# Design review: an antibody Fv against an MmcQ/YjbR family protein

The target was an MmcQ/YjbR family DNA-binding protein from Actinomycetota. All structures and binding outcomes here were predicted by computation, and none was measured.

Target sequence: MATMTDLDELALALPHATKERDGEGRPAYKVHGKLFCLHRSRRPDAVDPATGERLDDVLMFRVADLDVKELLLSDDRGIYFTTPHFNGYPAVLVRIPELAHLDRGELHDLVAEAWLTRAQKRVAKAWLAENAEG

Starting design: VH: QVQLVQSGAEVKKPGASVKVSCKASGYTFTFYDVHWVRQAPGQGLEWMGRINPNDGLTKYAPRLQDRVTMTRDTSTSTVYMELSSLRSEDTAVYYCARKANYSMDYWGQGTTVTVSS VL: DVVMTQSPLSLPVTLGQPASISCKSSQSVVESNGEAYLNWFQQRPGQSPRRLIYEVDERASGVPDRFSGSGSGTDFTLKISRVEAEDVGVYYCMQNKEFPDTFGQGTRLEIK

In silico complex, binder last:
Amino acid sequence: MATMTDLDELALALPHATKERDGEGRPAYKVHGKLFCLHRSRRPDAVDPATGERLDDVLMFRVADLDVKELLLSDDRGIYFTTPHFNGYPAVLVRIPELAHLDRGELHDLVAEAWLTRAQKRVAKAWLAENAEG
Amino acid sequence: QVQLVQSGAEVKKPGASVKVSCKASGYTFTFYDVHWVRQAPGQGLEWMGRINPNDGLTKYAPRLQDRVTMTRDTSTSTVYMELSSLRSEDTAVYYCARKANYSMDYWGQGTTVTVSS
Amino acid sequence: DVVMTQSPLSLPVTLGQPASISCKSSQSVVESNGEAYLNWFQQRPGQSPRRLIYEVDERASGVPDRFSGSGSGTDFTLKISRVEAEDVGVYYCMQNKEFPDTFGQGTRLEIK
């Protein structure tokens, strides 16, 4: 069962990863100053369909490309979602309570793939060479 | 290779309508919104609206909302923009563009529409 | 609507020298959490616009590294480190944080 603490540990273990917080304490994770994962602010595109209220528990993870995005969205557990705002943008959304349906290894892969989308190619290549079990 | 190919130039009289096509190729058509932007002679760029090709939903610039209609045909990977009740100030080059990473990454070649009596 | 104001509107530059174009928005187009909605386009004479920069500072594919973007909040800059003859054209900033999408009025870059 994955938690926000697991997310924080896994993200900050990646080379050159940093954390910033907004005025309400929501974390944003960056590499070389470029965002790869964040706790989104209350945005108009992400609302509770029953109440119409803007969600405050939405995480965004970058993904490698739109084919990977569609694969994750097809997951029948219903963990990954998107909104019209993200059309043509390689990212998936996860509600914080849904982290509990991921094991730590699955969360690690999600976070590392997000980091790989922003990491400089030399850094990413070195990390993959040390961490691939291929 | 990503390509957006637009229909040819049009000459119209005031009060008529024009329908411009934009055929997409080289990518998954339904993954990206298509935007329309126009440019009057010697002027800057004016955003007209966009369509989501997957569900056909549109949003139009408020200044044009009453006169513009955008549609798509997923079987031909084509988006259409129709502007009605044409006026001389609608004389412009009309561009379609694909939106990726929050901005228009590929643009069509443009379609000149001339409105004259 | 978010108003995008560019300066200068006309920019004569000597070949090989740097150029800098300012774009100011009437309200923030970058979220404090890092979501960024500021873009730059180049339009060469007689051509369609071409994306240069998205998300404030991300260079689009195929754009030379002499182009760079920077800024935050409401104040943004496009820089060309050494102007080449092919850089002649009009440059537009655009925001897409708030509906409707809006462009700056354009900056015409010319070789003097």

Numbering is sequential along each chain. Residues marked heavy or light belong to the antibody.

The starting heavy chain sat against target His85 through Tyr89, with CDR-H1 also reaching target Leu66 and Glu70. The light chain faced a basic surface, pairing light Glu31 with target Arg43, light Glu35 with target Arg40, light Glu55 with target Arg118, and light Glu58 with target Lys34 and Arg118.

## The first and second CDRs of both chains

Variant 1 combined heavy tyrosine 32 to aspartate with light glutamate 55 to tryptophan. The tyrosine had rested against target Leu66 and Gly88, and the glutamate had met target Tyr89 and Arg118. The variant was predicted to bind far less tightly than the start, which remained the working design. No reliable pose emerged, so lost packing and a lost salt bridge were only possible causes.

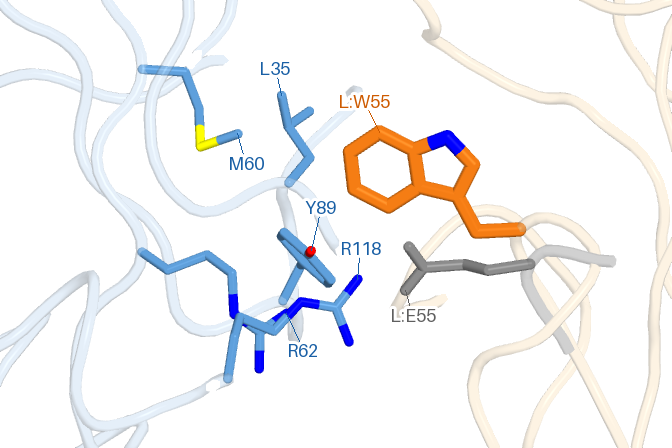
Light glutamate 55 (gray) to tryptophan (orange), with target residues including Tyr89 and Arg118 in blue. The close-ups each come from a single predicted structure, whose polar contacts are dashed; the discussion ignores those that don't recur across predictions.

Variant 2 changed heavy asparagine 52 to tyrosine and light asparagine 33 to serine. The former had grazed target Asn87, and the latter had lain against target Leu38. The mutant looked like an improvement in the prediction and became the working design. Heavy Tyr52 packed against target Asn87, while light Ser33 only brushed target Leu38 and nearby residues. Either added aromatic surface or reduced crowding could have helped.

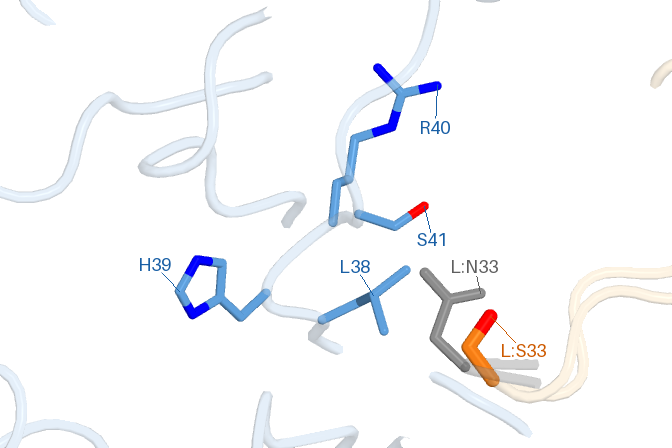
Light asparagine 33 to serine, beside target Leu38 through Ser41.

## The heavy chain around target Asn87

Variant 3 mutated heavy lysine 99 to glutamine, where the lysine had lightly touched target His85, Asn87 and Gly88. The mutation impaired predicted binding and was dropped. The glutamine hydrogen-bonded to the backbone of target Asn87, and heavy Tyr52 also gained a bond to that residue. These gains did not explain the loss, though the missing positive charge may have mattered.

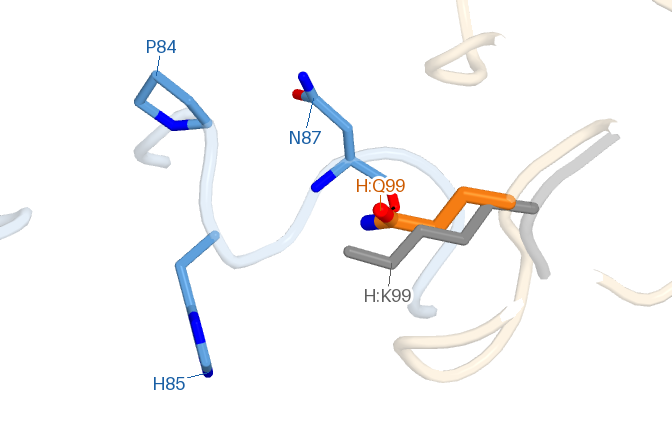
Heavy lysine 99 to glutamine, near target Pro84, His85 and Asn87.

Variant 4 repeated heavy lysine 99 to glutamine and added heavy threonine 28 to asparagine, at a position without lasting target contact. The pair rendered the modelled binder less potent and was set aside. Heavy Gln99 made the same backbone bond and heavy Asn28 found no partner, so the lysine's removal was again the likely cause.

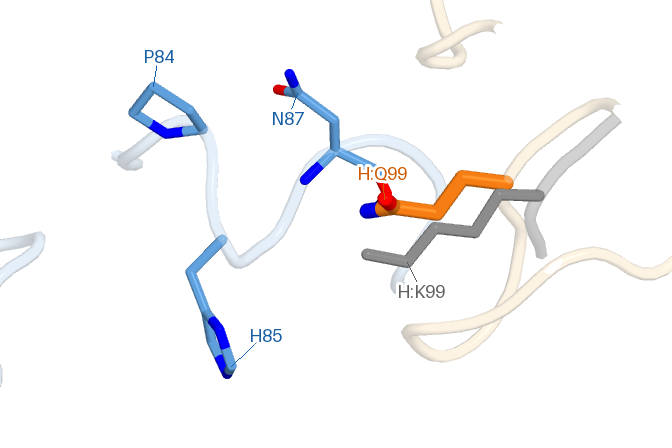
Heavy lysine 99 to glutamine in the double mutant, with target Pro84, His85 and Asn87.

Variant 5 changed heavy alanine 100 to asparagine, where the alanine had just reached target Gly88. The computed complex was much weaker than that of the working design, and alanine stayed. The variant could not be placed with confidence; perhaps the loop had no room for a larger side chain.

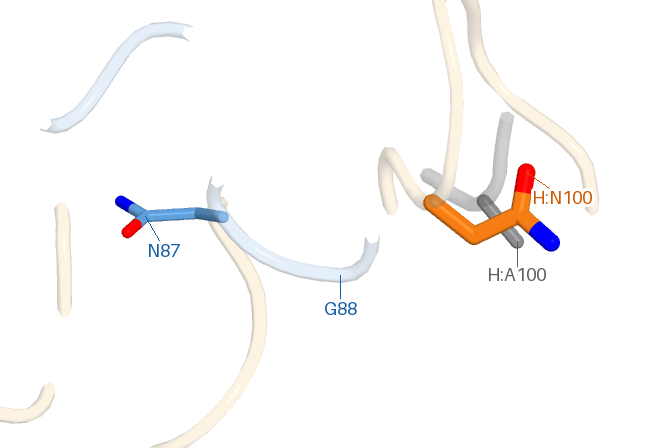
Heavy alanine 100 to asparagine, near target Asn87 and Gly88.

Variant 6 paired heavy phenylalanine 31 to aspartate with heavy asparagine 101 to aspartate. Both old residues had made backbone hydrogen bonds with target Gly88; the phenylalanine also covered target Leu66 and Glu70, and the asparagine target Tyr89. The mutant looked like a step forward in predicted binding, and both mutations were kept.

Heavy Asp31 formed a backbone hydrogen bond to target Asn87, while heavy Asp101 made only glancing contacts. CDR-H1 left target Leu66, and heavy Asp33 lost target Asn87, but heavy Tyr52 reached target Pro84 and heavy Lys99 bonded to target His85. The benefit may have come from this overall reseating, and neither mutation could be credited alone.

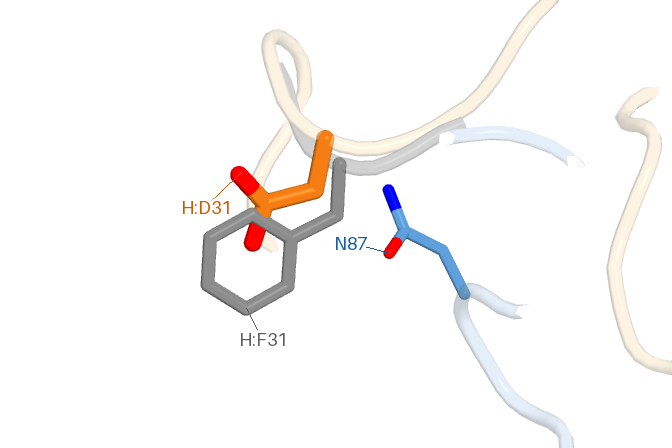
Heavy phenylalanine 31 to aspartate near target Asn87, with the old binder laid onto the new pose.

## CDR-L1 beside target Arg40

Variant 7 reverted light serine 33 to asparagine. The serine had by then settled against target Arg40. The reversion sharply impaired predicted binding, so serine stayed. The asparagine bonded to the backbone of target His39, but light Glu31 lost its packing against target Arg43, and light Ser32 its bond to target Asp22. The larger residue apparently gained its bond at its neighbours' expense.

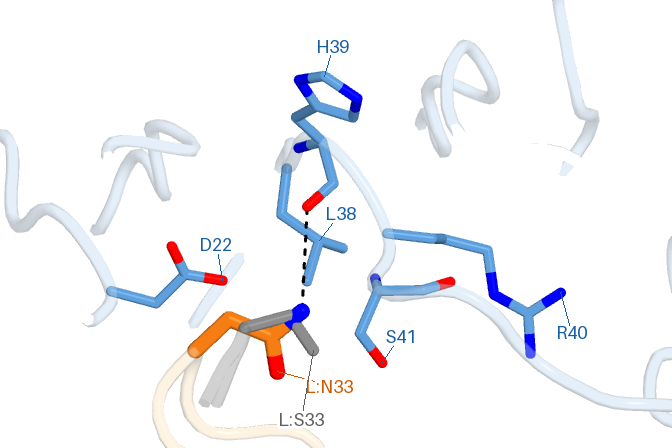
Light serine 33 to asparagine, among target Asp22, His39 and Arg40.

## The heavy chain along target Pro84 to Tyr89

Variant 8 changed heavy aspartate 101 to serine and heavy tyrosine 102 to glycine. The aspartate had skimmed target Asn87 through Pro90, and the tyrosine had nestled against target His85, Phe86 and Tyr89. The pair lowered predicted affinity and was dropped. The serine bonded to the backbones of target Asn87 and Gly88, and the glycine to that of target His85. Those bonds probably could not replace the ring's broad packing.

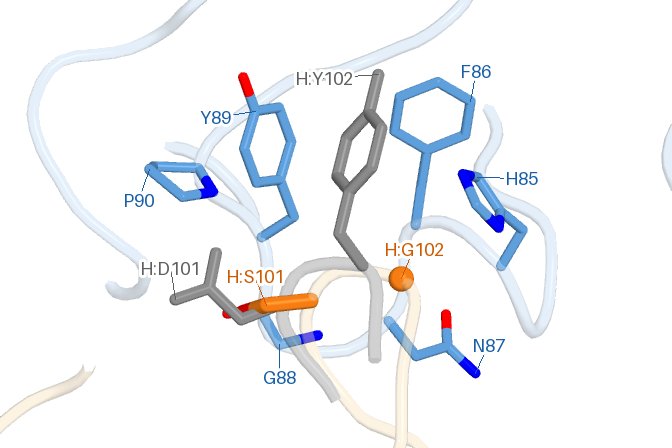
Heavy aspartate 101 to serine and tyrosine 102 to glycine, along target His85 through Pro90.

Variant 9 mutated heavy aspartate 33 to tyrosine, at a position in faint contact with target Pro84. It was predicted to bind more tightly than the working design and replaced it. The tyrosine packed against the proline, whose nonpolar ring likely suited an aromatic partner better than a carboxylate.

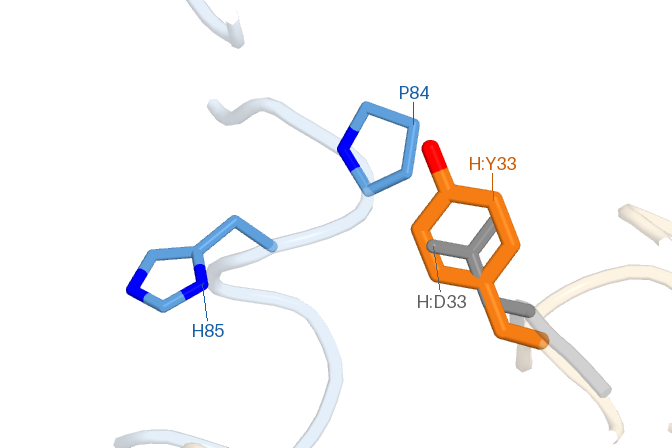
Heavy aspartate 33 to tyrosine, beside target Pro84 and His85.

Variant 10 combined heavy tyrosine 52 to alanine with heavy tyrosine 102 to alanine. The first ring had covered target Pro84, and the second target His85, Phe86 and Tyr89. In the prediction, the mutant looked like a large step backward, and both tyrosines stayed. Heavy Ala52 held no contact, heavy Ala102 only grazed target His85, and heavy Lys99 stopped packing there. Methyl groups seemed too small to fill these sites.

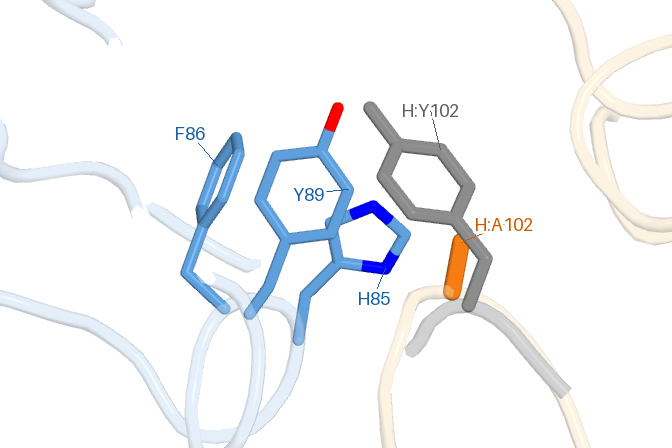
Heavy tyrosine 102 to alanine, facing target His85, Phe86 and Tyr89.

Variant 11 changed heavy tyrosine 33 to aspartate and heavy lysine 99 to glutamate, replacing partners of target Pro84 and His85 respectively. The pair severely impaired computed binding and was discarded. There was no dependable pose, but losing the ring and placing two acids close together were plausible causes.

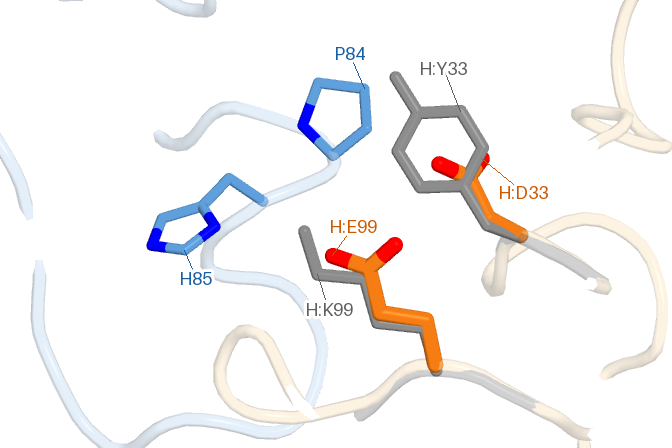
Heavy tyrosine 33 to aspartate and lysine 99 to glutamate near target Pro84 and His85, with the variant laid onto the earlier pose.

Variant 12 altered the same contacts through heavy tyrosine 33 to serine and heavy lysine 99 to glutamine. This rendered the modelled binder far less potent, and neither was kept. The serine lost target Pro84, and the glutamine lacked the bond to target His85. Neutral replacements thus fared poorly too, suggesting that the lost contacts themselves mattered.

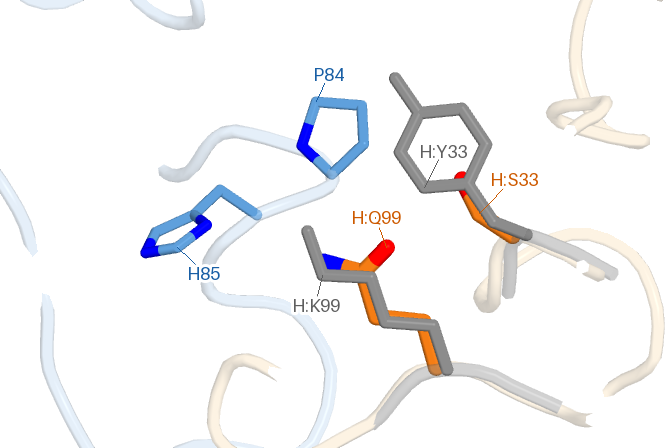
Heavy tyrosine 33 to serine and lysine 99 to glutamine, beside target Pro84 and His85.

Variant 13 carried only heavy aspartate 101 to serine, at the loose contact with target Asn87 through Pro90. It was predicted to bind about as tightly as the working design, which stood. The serine bonded to the backbone of target Gly88 without evident benefit. This pointed to removal of heavy Tyr102 as the likely fault in variant 8.

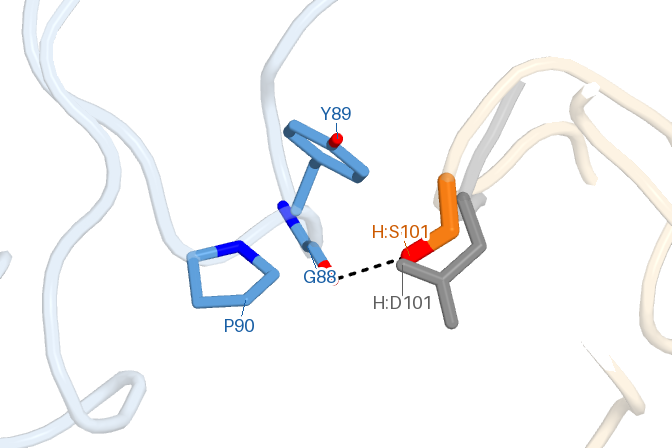
Heavy aspartate 101 to serine, near target Gly88, Tyr89 and Pro90.

## The light chain loops and the heavy chain tyrosines

Variant 14 joined light serine 32 to histidine with light glutamate 55 to tryptophan. The old residues had hydrogen-bonded to target Asp22 and Tyr89 respectively. The mutant looked like a major setback for predicted binding and was dropped. Both new rings packed against those partners without the bonds, and CDR-L1 lost packing against target Leu38, Arg40 and Arg43. Added bulk may have displaced the loop.

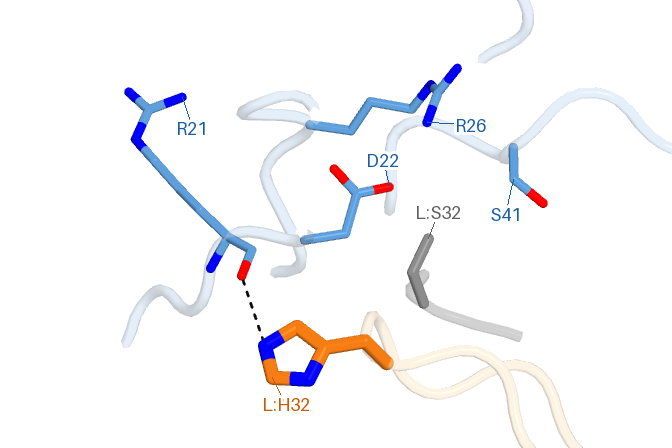
Light serine 32 to histidine, near target Asp22, Arg26 and Ser41.

Variant 15 changed heavy tyrosine 102 to phenylalanine and light serine 33 to asparagine. The tyrosine had touched target His85, Phe86 and Tyr89, and the serine target Arg40. The combination greatly impaired predicted binding and was not retained. Phenylalanine kept the ring's partners, while asparagine again bonded to the backbone of target His39. Variant 7 made asparagine the likelier culprit, leaving phenylalanine's own effect unresolved.

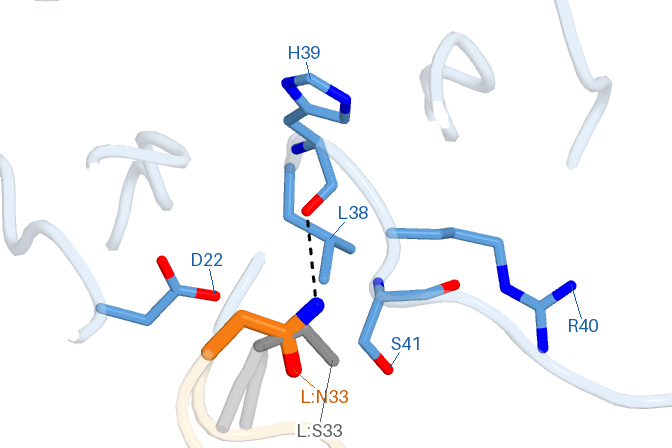
Light serine 33 to asparagine, with target Leu38, His39 and Arg40.

Variant 16 combined heavy tyrosine 52 to leucine with light glutamate 31 to leucine. The tyrosine had lain against target Pro84; the glutamate had hydrogen-bonded to target Ser41 and formed a salt bridge with target Arg43. The pair rendered the binder much weaker in the prediction and was dropped. Heavy Leu52 kept the proline contact, but light Leu31 lost both polar interactions, and light Ser32 and Ser33 lost contacts too. Removing the glutamate probably did more of the harm.

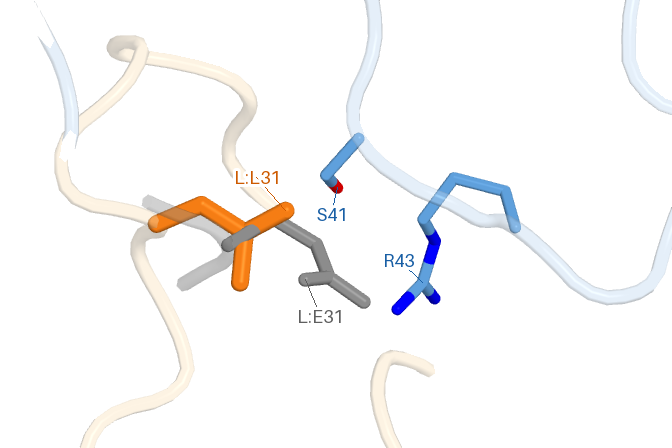
Light glutamate 31 to leucine, beside target Ser41 and Arg43.

## The whole interface

Variant 9 was the best design, with a confidently modelled interface and far better predicted binding than the start. Its mutations gave it heavy Asp31, Tyr33, Tyr52 and Asp101, and light Ser33.

Final design: VH: QVQLVQSGAEVKKPGASVKVSCKASGYTFTDYYVHWVRQAPGQGLEWMGRIYPNDGLTKYAPRLQDRVTMTRDTSTSTVYMELSSLRSEDTAVYYCARKADYSMDYWGQGTTVTVSS VL: DVVMTQSPLSLPVTLGQPASISCKSSQSVVESSGEAYLNWFQQRPGQSPRRLIYEVDERASGVPDRFSGSGSGTDFTLKISRVEAEDVGVYYCMQNKEFPDTFGQGTRLEIK

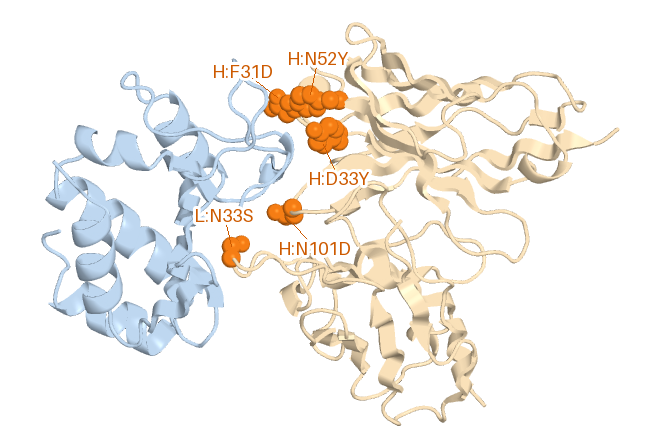
The final complex, with the target pale blue, the binder pale orange and side chains that differ from the start as orange spheres.

On the heavy chain, the predictions favored aromatic packing: Tyr33 and Tyr52 against target Pro84, and Tyr102 against target His85, Phe86 and Tyr89. They also favored heavy Lys99 bonded to target His85 and a small residue at heavy 100. Heavy 101 accepted aspartate or serine, and heavy Asp31 was supported only as part of a pair.

On the light chain, they favored small serines at 32 and 33, beside target Asp22 and Arg40, and polar bonds from Glu31 to target Ser41 and Arg43 and from Glu55 to target Tyr89. Light Glu35, Asp57 and Glu58 complemented target Arg40, Lys34 and Arg118, but were never varied.

The predictions disfavored variants that stripped the heavy tyrosines, replaced heavy Lys99, enlarged the light serines or swapped light chain acids for hydrophobic residues. A new hydrogen bond to the target backbone was not in itself a sign of better predicted binding.